Designing an antibody Fv against a Bacteroides winged helix-turn-helix protein

Target, a winged helix-turn-helix domain-containing protein from Bacteroides (possibly one domain of it): MEIHLANLRYVYDSHEFYVDDRKIQVRPQSASLLLLFLKAPYYTVTKEEIISSLWRQGDSNAGDRVRRALSDLRAFFRENSVNLSIESSGYVHSLAVLKR

Starting Fv, numbered sequentially along each chain: VH: EVQLVESGGGLVQPGGSLRLSCAASGFTFSLTWMHWVRQAPGKGLEWVASIFPYNGRTSYADSVKGRFTISADTSKNTAYLQMNSLRAEDTAVYYCARGSSDYYRPFSGPYFDYWGQGTLVTVSS VL: DIQMTQSPSSLSASVGDRVTITCRASQSISFLLAWYQQKPGKAPKLLIYSASSLQSGVPSRFSGSRSGTDFTLTISSLQPEDFATYYCQQGLRTPLTFGQGTKVEIK

The predicted pose of the binder on its target:
């Protein structure tokens, strides 16, 4: 079973990510965040959902960790030519498939 | 300019079937969530189903699961609603609507920024 | 499921009045709330998205606000073309849900 979005593919059984059919390494936090988006309705998650999913409990630094996790995932998309972006409005975040 | 044109409504007996179509133009259909929303005569709005045409991901209201199927044909820029096992309570105007997921606007969620004119489905003996 | 409770169900007002309609979500939806206007025989029209952002082409007399799970649509000075039914809608989770509607009638 696999998830496909844009040029990104995830294989459940092996926990592997592919971009344009090249296997790529994804940092664990970025992998977890990316899967949270891919599994969410409309590819949309809230800050609170990110916190509870990635760290299971919030603390005083949770907001900073969310910002860093999103920044790291954006960098992952750029560095690997993934045709996705993260659109944000306040504390709500969505994946979007980029036009060419 | 964005256009959504529904067709396929009509009178059908209980237990019958109908297929609604929503022809779309003026935007990148394959990358836009498409929805069906219905309104029974004199009643409020009820979300029915959504599809992301790029990968065929769908979701349904509980009242229609197992009976209705949303689909999309990206080569025709058209979304469909196949309605089977129709009941009197399915009588409504059916609107197709475009989700507001275009990345050039800040995220606005699955809001319905453009609607078709609607097509009436009447389920009656 | 997230229930949206809209009030009032109807109201009567005169041209020039300030009109306020409220909508409450049964659980947190962040600011993922839209407002729609619907005139008889017509499709709904998006007015406000993300609780307070004005859709393109919508007059500035329309505004939206949020306090927790309570959302408000305000028409600062009601115009003749504003007599319609208004719906709120949450956009966070399926099933996507609407409030019951508020009919704004001429007094």
């Amino acid at each position: 079973m696999e998830i496909h979005l844009a040029n990104l593919r995830y294989v459940y059984d092996s926990h592997e990510f592919y971009v344009d059919d090249r296997k790529i390494q994804v940092r664990p936090q970025s992998a977890s965040l990316l899967l949270l988006f891919l599994k969410a309705p409309y590819y949309t998650v809230t800050k609170e959902e990110i916190i509870s999913s990635l760290w299971r409990q919030g603390d005083s630094n949770a907001g900073d960790r969310v910002r860093r996790a999103l920044s790291d995932l954006r960098a992952f998309f750029r560095e690997n030519s993934v045709n996705l972006s993260i659109e944000s409005s306040g504390y709500v975040h969505s994946l979007a498939v980029l036009k060419r | 300019e964005v256009q959504l044109v529904e067709s396929g409504g009509g009178l059908v007996q209980p237990g019958g079937s109908l297929r609604l179509s929503c022809a779309a133009s003026g935007f990148t259909f394959s990358l836009t969530w498409m929805h069906w929303v219905r309104q029974a005569p004199g009643k409020g709005l009820e979300w029915v189903a959504s599809i992301f045409p790029y990968n065929g991901r769908t979701s349904y209201a509980d009242s229609v699961k197992g009976r209705f199927t949303i689909s999309a044909d990206t080569s025709k820029n058209t979304a469909y609603l196949q309605m089977n096992s129709l009941r009197a309570e399915d009588t409504a105007v059916y609107y197709c609507a475009r989700g507001s997921s275009d990345y050039y606007r800040p995220f606005s969620g699955p809001y319905f920024d453009y609607w078709g004119q609607g097509t009436l489905v009447t389920v009656s003996s | 499921d997230i229930q949206m409770t809209q009030s009032p169900s109807s109201l009567s007002a005169s041209v020039g009045d300030r009109v306020t309609i409220t909508c409450r979500a049964s659980q947190s939806i962040s600011f993922l709330l839209a407002w729609y206007q619907q005139k008889p025989g017509k499709a709904p029209k998006l007015l406000i998205y993300s609780a307070s952002s004005l859709q393109s082409g919508v007059p500035s007399r329309f505004s939206g606000s949020r306090s927790g799970t309570d959302f408000t649509l305000t028409i600062s000075s009601l115009q003749p073309e504003d007599f319609a039914t208004y719906y709120c809608q949450q956009g966070l989770r399926t099933p996507l849900t609407f409030g019951q509607g508020t009919k704004v009638e001429i007094k």

All structures and binding outcomes here were predicted by computer, and none was measured in the laboratory.

Mutant 1. Light-chain L32→P was predicted to be damaging. The leucine, in CDR-L1, had rested against V92 on a target strand, and with proline no reliable binding pose emerged. Proline is shorter and restricts the backbone, so it may have removed a hydrophobic contact, distorted the loop, or both. The starting design remained the running best.

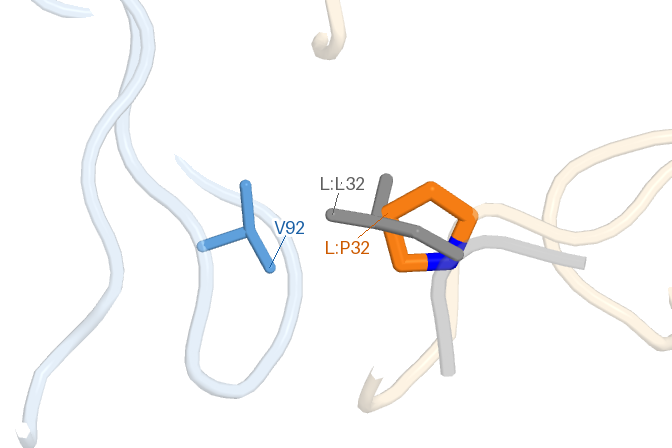
Light-chain L32→P beside target V92, with the old side chain gray, the new one orange and the target's residues blue. Only one of the repeated predictions is pictured each time, with dashes for its possible hydrogen bonds; the description keeps to bonds found in a majority of the models.

Mutant 2. Heavy-chain N55→Q and R57→L, together with light-chain S30→G, were predicted to be damaging. In CDR-H2, N55 had hydrogen-bonded to target Y43. R57 had lain against the same tyrosine while hydrogen-bonding to the backbone of target L38, K39 and A40, where a helix runs into a loop. Light-chain S30 had only grazed target V92. Leucine has no side-chain donors to replace those of arginine, which made it a suspect, but the complex could not be modelled with confidence and no single substitution could be blamed.

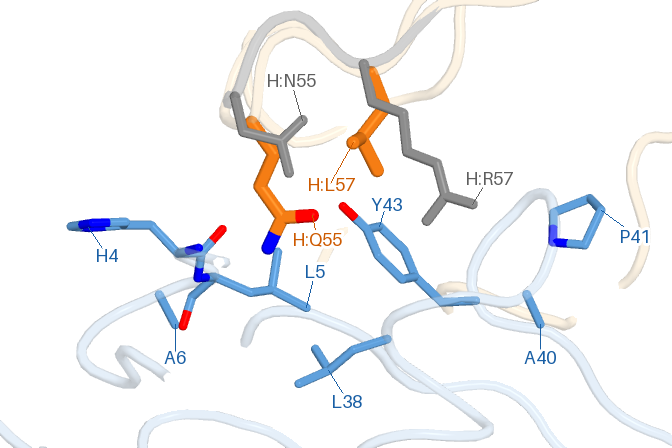
Heavy-chain N55→Q and R57→L, laid onto the earlier pose, near target H4, L38, A40 and Y43.

Mutant 3. On its own, heavy-chain R57→Y was also predicted to be damaging, and its pose was uncertain. Backbone carbonyls at the end of a helix often lack partners, and the long, flexible, positively charged arginine is well suited to reach them. A rigid tyrosine with one hydroxyl probably could not reproduce the bonds to target L38, K39 and A40.

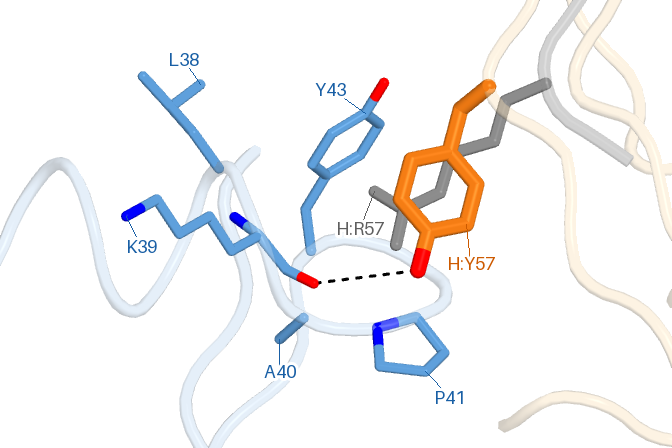
Heavy-chain R57→Y beside target L38, K39, A40 and Y43.

Mutant 4. Combining heavy-chain T28→V, R57→Y and F107→K gave a mutant for which the prediction was again damaging. T28 had been at the fringe of target K99, and F107 had lain against target S94. No dependable pose was found. Since R57→Y had done the same alone, this result said little about the other two substitutions.

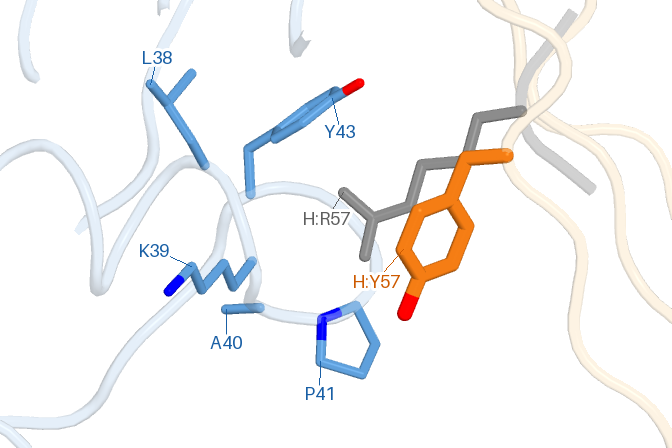
Heavy-chain R57→Y with target L38 through A40, P41 and Y43.

Mutant 5. Heavy-chain S108→L was predicted to be advantageous and became the running best. Neither serine nor leucine at this CDR-H3 position touched the target consistently, so direct contact did not explain the gain. The pose shifted, bringing heavy-chain R57 against target K39, heavy-chain Y104 against K99 and light-chain L92 against T46. Meanwhile heavy-chain L31, W33 and S50 lost their packing on target V97, Y43 and Y42, respectively. The larger hydrophobic residue may have changed how the loop sat.

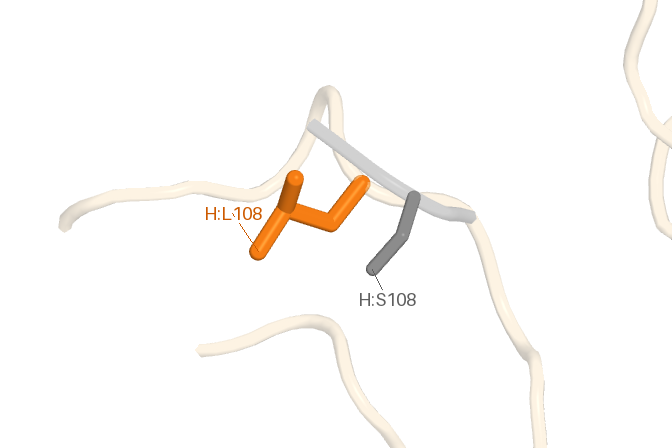
Heavy-chain S108→L, with the old binder laid onto the new pose and no target residue close enough to draw.

Mutant 6. Heavy-chain S50→L and Y103→F, with light-chain L96→V, were predicted to be tolerated, leaving the running best unchanged. Heavy-chain position 50 exchanged a hydrogen bond to target Y42 for nonpolar contact, and the shorter light-chain V96 nearly lost touch with that ring. Heavy-chain F103 kept its predecessor's contact with target V97, added a main-chain hydrogen bond to it, and reached L5 and Y43. Gains there may have offset losses around Y42.

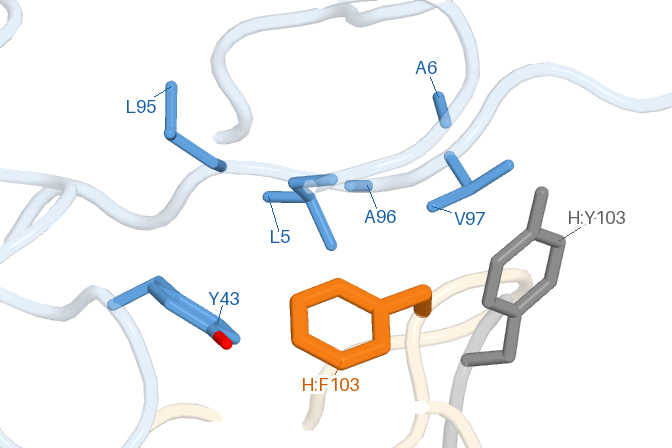
Heavy-chain Y103→F among target L5, Y43 and V97.

Mutant 7. The prediction for light-chain T94→N was advantageous, and it was carried forward. In CDR-L3, threonine had simply leaned on target Y42, whereas asparagine hydrogen-bonded to Y42 and lay against P41. Its amide reaches farther than a threonine hydroxyl and can both donate and accept, which plausibly suited this target loop. Elsewhere, heavy-chain Y104 gained contact with target V97, while heavy-chain R57 stopped packing against K39.

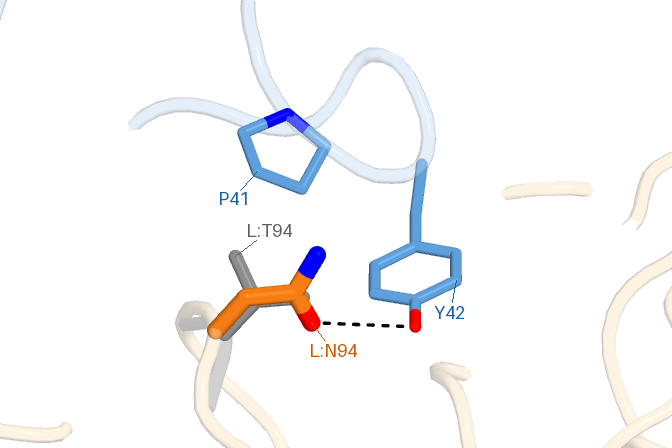
Light-chain T94→N beside target P41 and Y42.

Mutant 8. Heavy-chain N55→M was predicted to be damaging and was dropped. Asparagine had touched target H4 and hydrogen-bonded to Y43, but methionine only skimmed H4, L5 and Y43. Its neighbours suffered too: heavy-chain F52 left target Y43, and heavy-chain Y54 lost both its contact with L5 and its bond to the A6 backbone. A short polar side chain at 55 apparently helped hold CDR-H2 against the target.

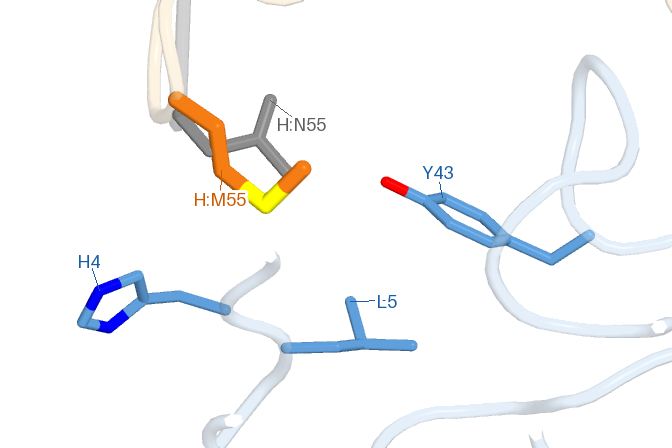
Heavy-chain N55→M near target H4, L5 and Y43.

Mutant 9. Light-chain F31→Y was predicted to be neutral and was not kept. Phenylalanine had covered target S89 and V92, while tyrosine, in a shifted pose, merely brushed Y91. Heavy-chain T28 gained a hydrogen bond to target K99, and heavy-chain L31 and W33 returned to V97 and Y43. However, heavy-chain Y103 and Y104 both left target V97, and Y104 also left K99. One set of contacts seemed to have been traded for another of similar worth.

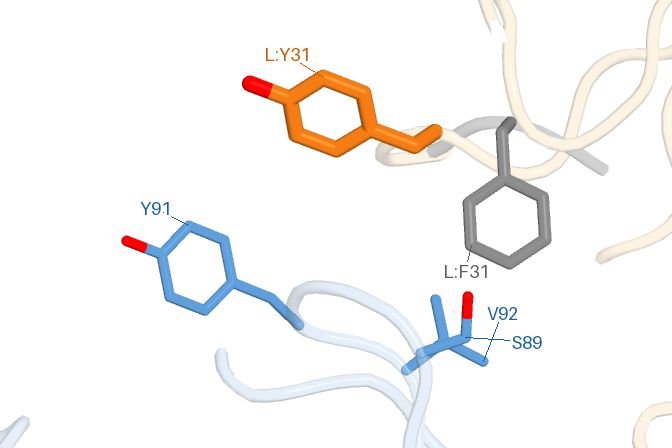
Light-chain F31→Y near target S89, Y91 and V92.

Mutant 10. Together, heavy-chain F52→Y and Y54→M were predicted to be advantageous, giving a new running best. As the pose shifted, position 52 moved from target Y43 to L5 and V97. Position 54 gave up target H4, L5 and a hydrogen bond to the A6 backbone, and settled on V97. An aromatic ring and a flexible methionine are reasonable partners for these aliphatic strand residues, though neither substitution was tested alone. Heavy-chain T28, L31 and W33 made the same gains as in mutant 9, while some CDR-H3 contacts were lost, as was that of light-chain N94 with target P41.

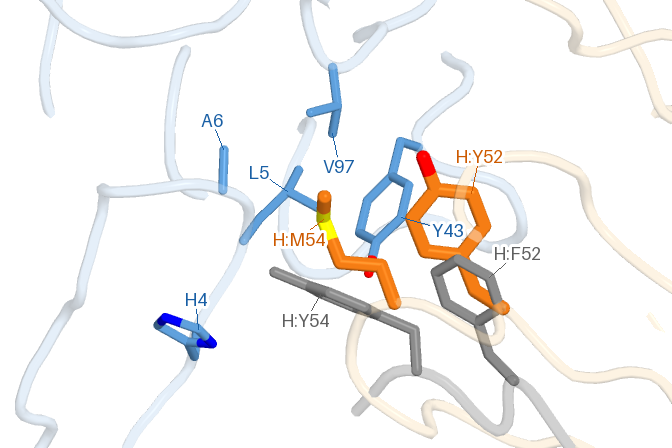
Heavy-chain F52→Y and Y54→M near target H4, L5, A6, Y43 and V97.

Mutant 11. Shortening light-chain L32→V was predicted to be tolerated, and the running best kept leucine. Valine met target V92 just as leucine had. This suggested that the trouble in mutant 1 came from proline's ring and backbone constraints more than from its small size.

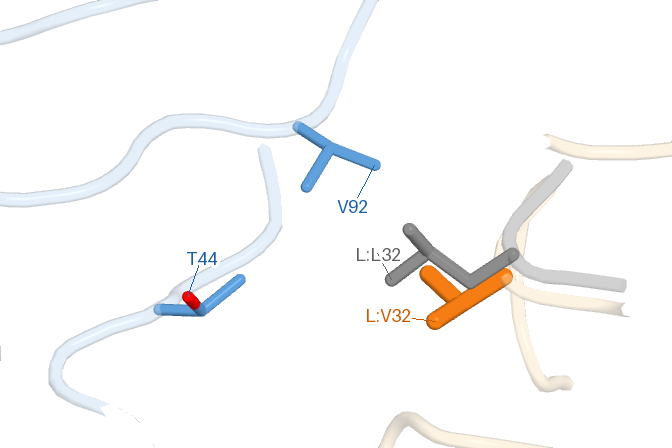
Light-chain L32→V beside target T44 and V92.

Mutant 12. Heavy-chain L31→F, R57→T and L108→F were predicted to be severely damaging. F31 lost the leucine's hold on target V97, and heavy-chain T28 lost its bond to K99. The short T57 made none of arginine's bonds to the target backbone and scarcely reached Y43. L108 by now lay against target S88 and S89, and phenylalanine extended that contact to E87 and V92, evidently without rescuing the mutant. Losing R57 was a likely contributor, given mutant 3, but the effects could not be separated.

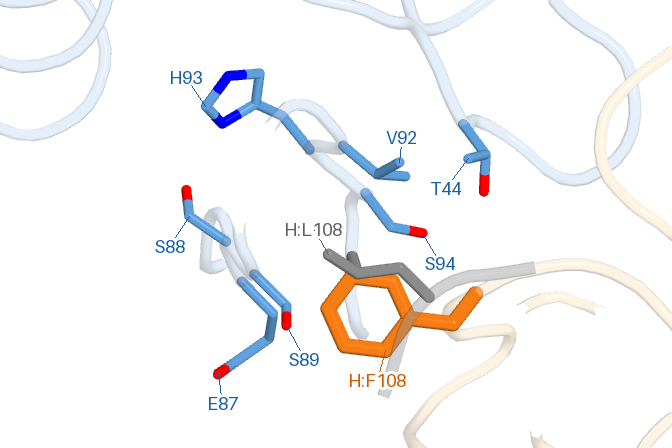
Heavy-chain L108→F against target E87, S88, S89 and V92.

Mutant 13. Heavy-chain F107→Y was predicted to be tolerated, with no real change, and was set aside. Phenylalanine had only slight contact with target S94 in the running best, and the tyrosine mutant formed a hydrogen bond to it involving the backbone. A new hydrogen bond need not bring a gain, since its partners must first give up their bonds to water.

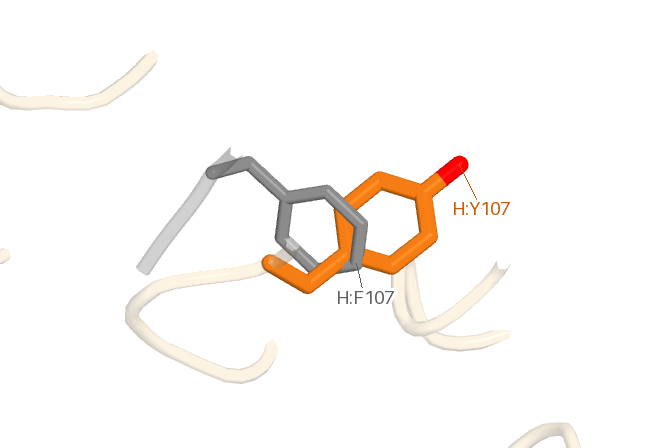
Heavy-chain F107→Y, with no target residue near enough to be shown.

Mutant 14. Heavy-chain L108→S, paired with light-chain S30→I, was predicted to be damaging. Serine lost the leucine's contact with target S88 and S89. Light-chain I30 sat against target T46, which serine had only grazed, and heavy-chain N55 and P106 picked up target H4 and S89. Although position 108 was not isolated here, the result agreed with mutant 5 in favoring leucine over serine.

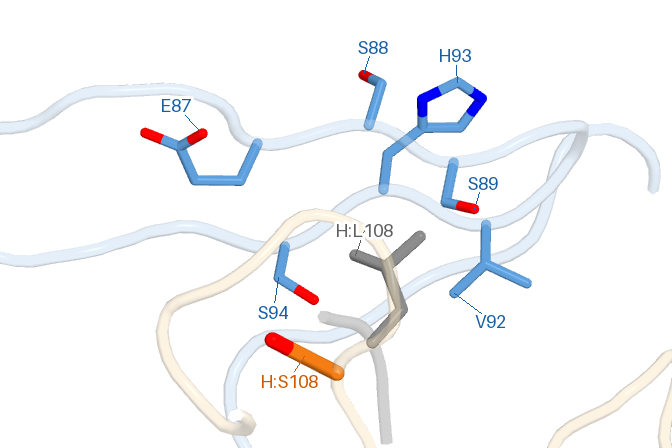
Heavy-chain L108→S beside the target stretches E87 to S89 and V92 to S94.

Mutant 15. For heavy-chain P106→H with light-chain N94→I, the predicted effect was neutral, and neither was retained. Position 106 remained marginal, brushing target S89 instead of E87. Isoleucine at light-chain 94 lost the hydrogen bond to target Y42 but lay against both P41 and Y42. Nonpolar contact with these rings may have stood in for the bond, so asparagine did not appear to be the only workable choice.

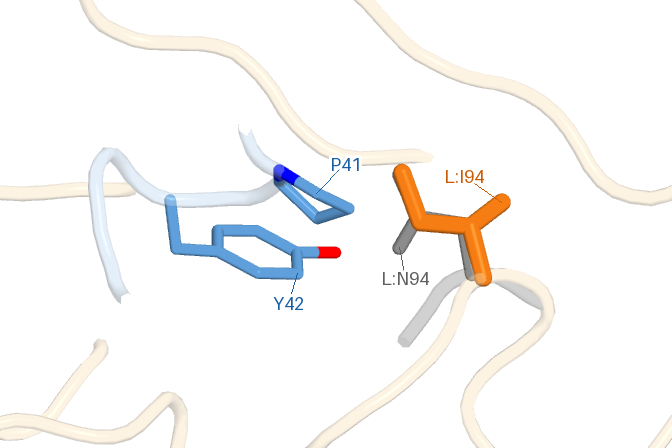
Light-chain N94→I beside target P41 and Y42.

Mutant 16. Heavy-chain Y103→D and D113→H, with light-chain F31→Y, were predicted to be advantageous and were carried forward. Heavy-chain Y103 had rested on target L98, whereas aspartate only just reached K99. Heavy-chain position 113 had no lasting target contact before or after, and light-chain Y31 again left target S89 and V92 to brush Y91. These contacts did not explain the gain. F31→Y had been neutral alone in an earlier background, so attraction between D103 and target K99, or a change in CDR-H3 shape, might have contributed.

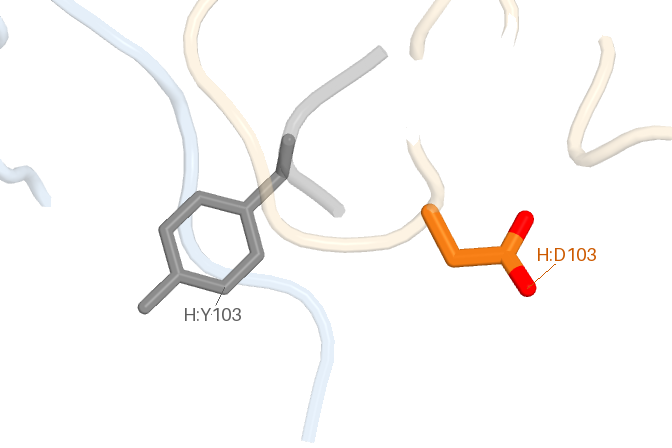
Heavy-chain Y103→D, with the old binder laid onto the new pose and no target residue within drawing range.

Mutant 16 was the best design overall, with a confidently modelled interface and far better predicted binding than the start. It carried heavy-chain F52→Y, Y54→M, Y103→D, S108→L and D113→H, and light-chain F31→Y and T94→N.

Final Fv: VH: EVQLVESGGGLVQPGGSLRLSCAASGFTFSLTWMHWVRQAPGKGLEWVASIYPMNGRTSYADSVKGRFTISADTSKNTAYLQMNSLRAEDTAVYYCARGSSDDYRPFLGPYFHYWGQGTLVTVSS VL: DIQMTQSPSSLSASVGDRVTITCRASQSISYLLAWYQQKPGKAPKLLIYSASSLQSGVPSRFSGSRSGTDFTLTISSLQPEDFATYYCQQGLRNPLTFGQGTKVEIK

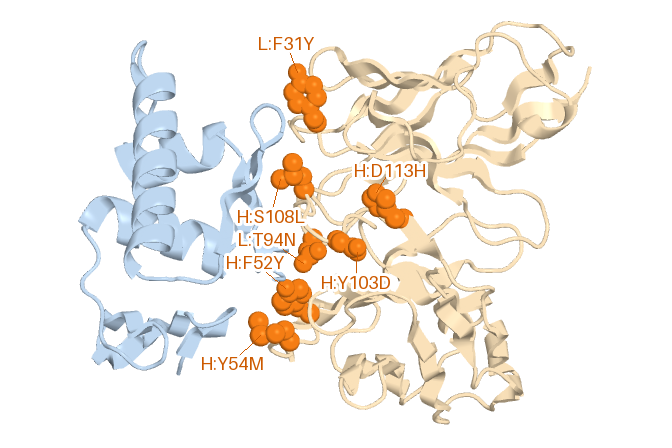
The final complex, with the target pale blue, the binder pale orange and the side chains that differ from the start as orange spheres.

The predictions favored a binder centred on the target loop bearing Y42 and Y43. Heavy-chain W33, H35 and P110 and light-chain L96 enclosed Y42, while heavy-chain S50 and light-chain N94 hydrogen-bonded to it, although mutants with aliphatic residues at those last two positions were tolerated. The clearest preferences were for arginine at heavy-chain 57, bonding to the target backbone from L38 to A40, and for a short amide at heavy-chain 55, bonding to target Y43 and the H4 backbone.

Around that centre, the models favored hydrophobic cover for the target's strands: heavy-chain L31, Y52 and M54 over L5 and V97, heavy-chain L108 over E87 to S89, H93 and S94, and leucine or valine at light-chain 32 against V92. Heavy-chain T28 bonded to target K99 and light-chain R93 formed a salt bridge with E49, though neither was tested alone. The predictions argued against replacing heavy-chain R57 or N55, against proline at light-chain 32 and serine at heavy-chain 108, and against assuming that added contacts alone make a better design.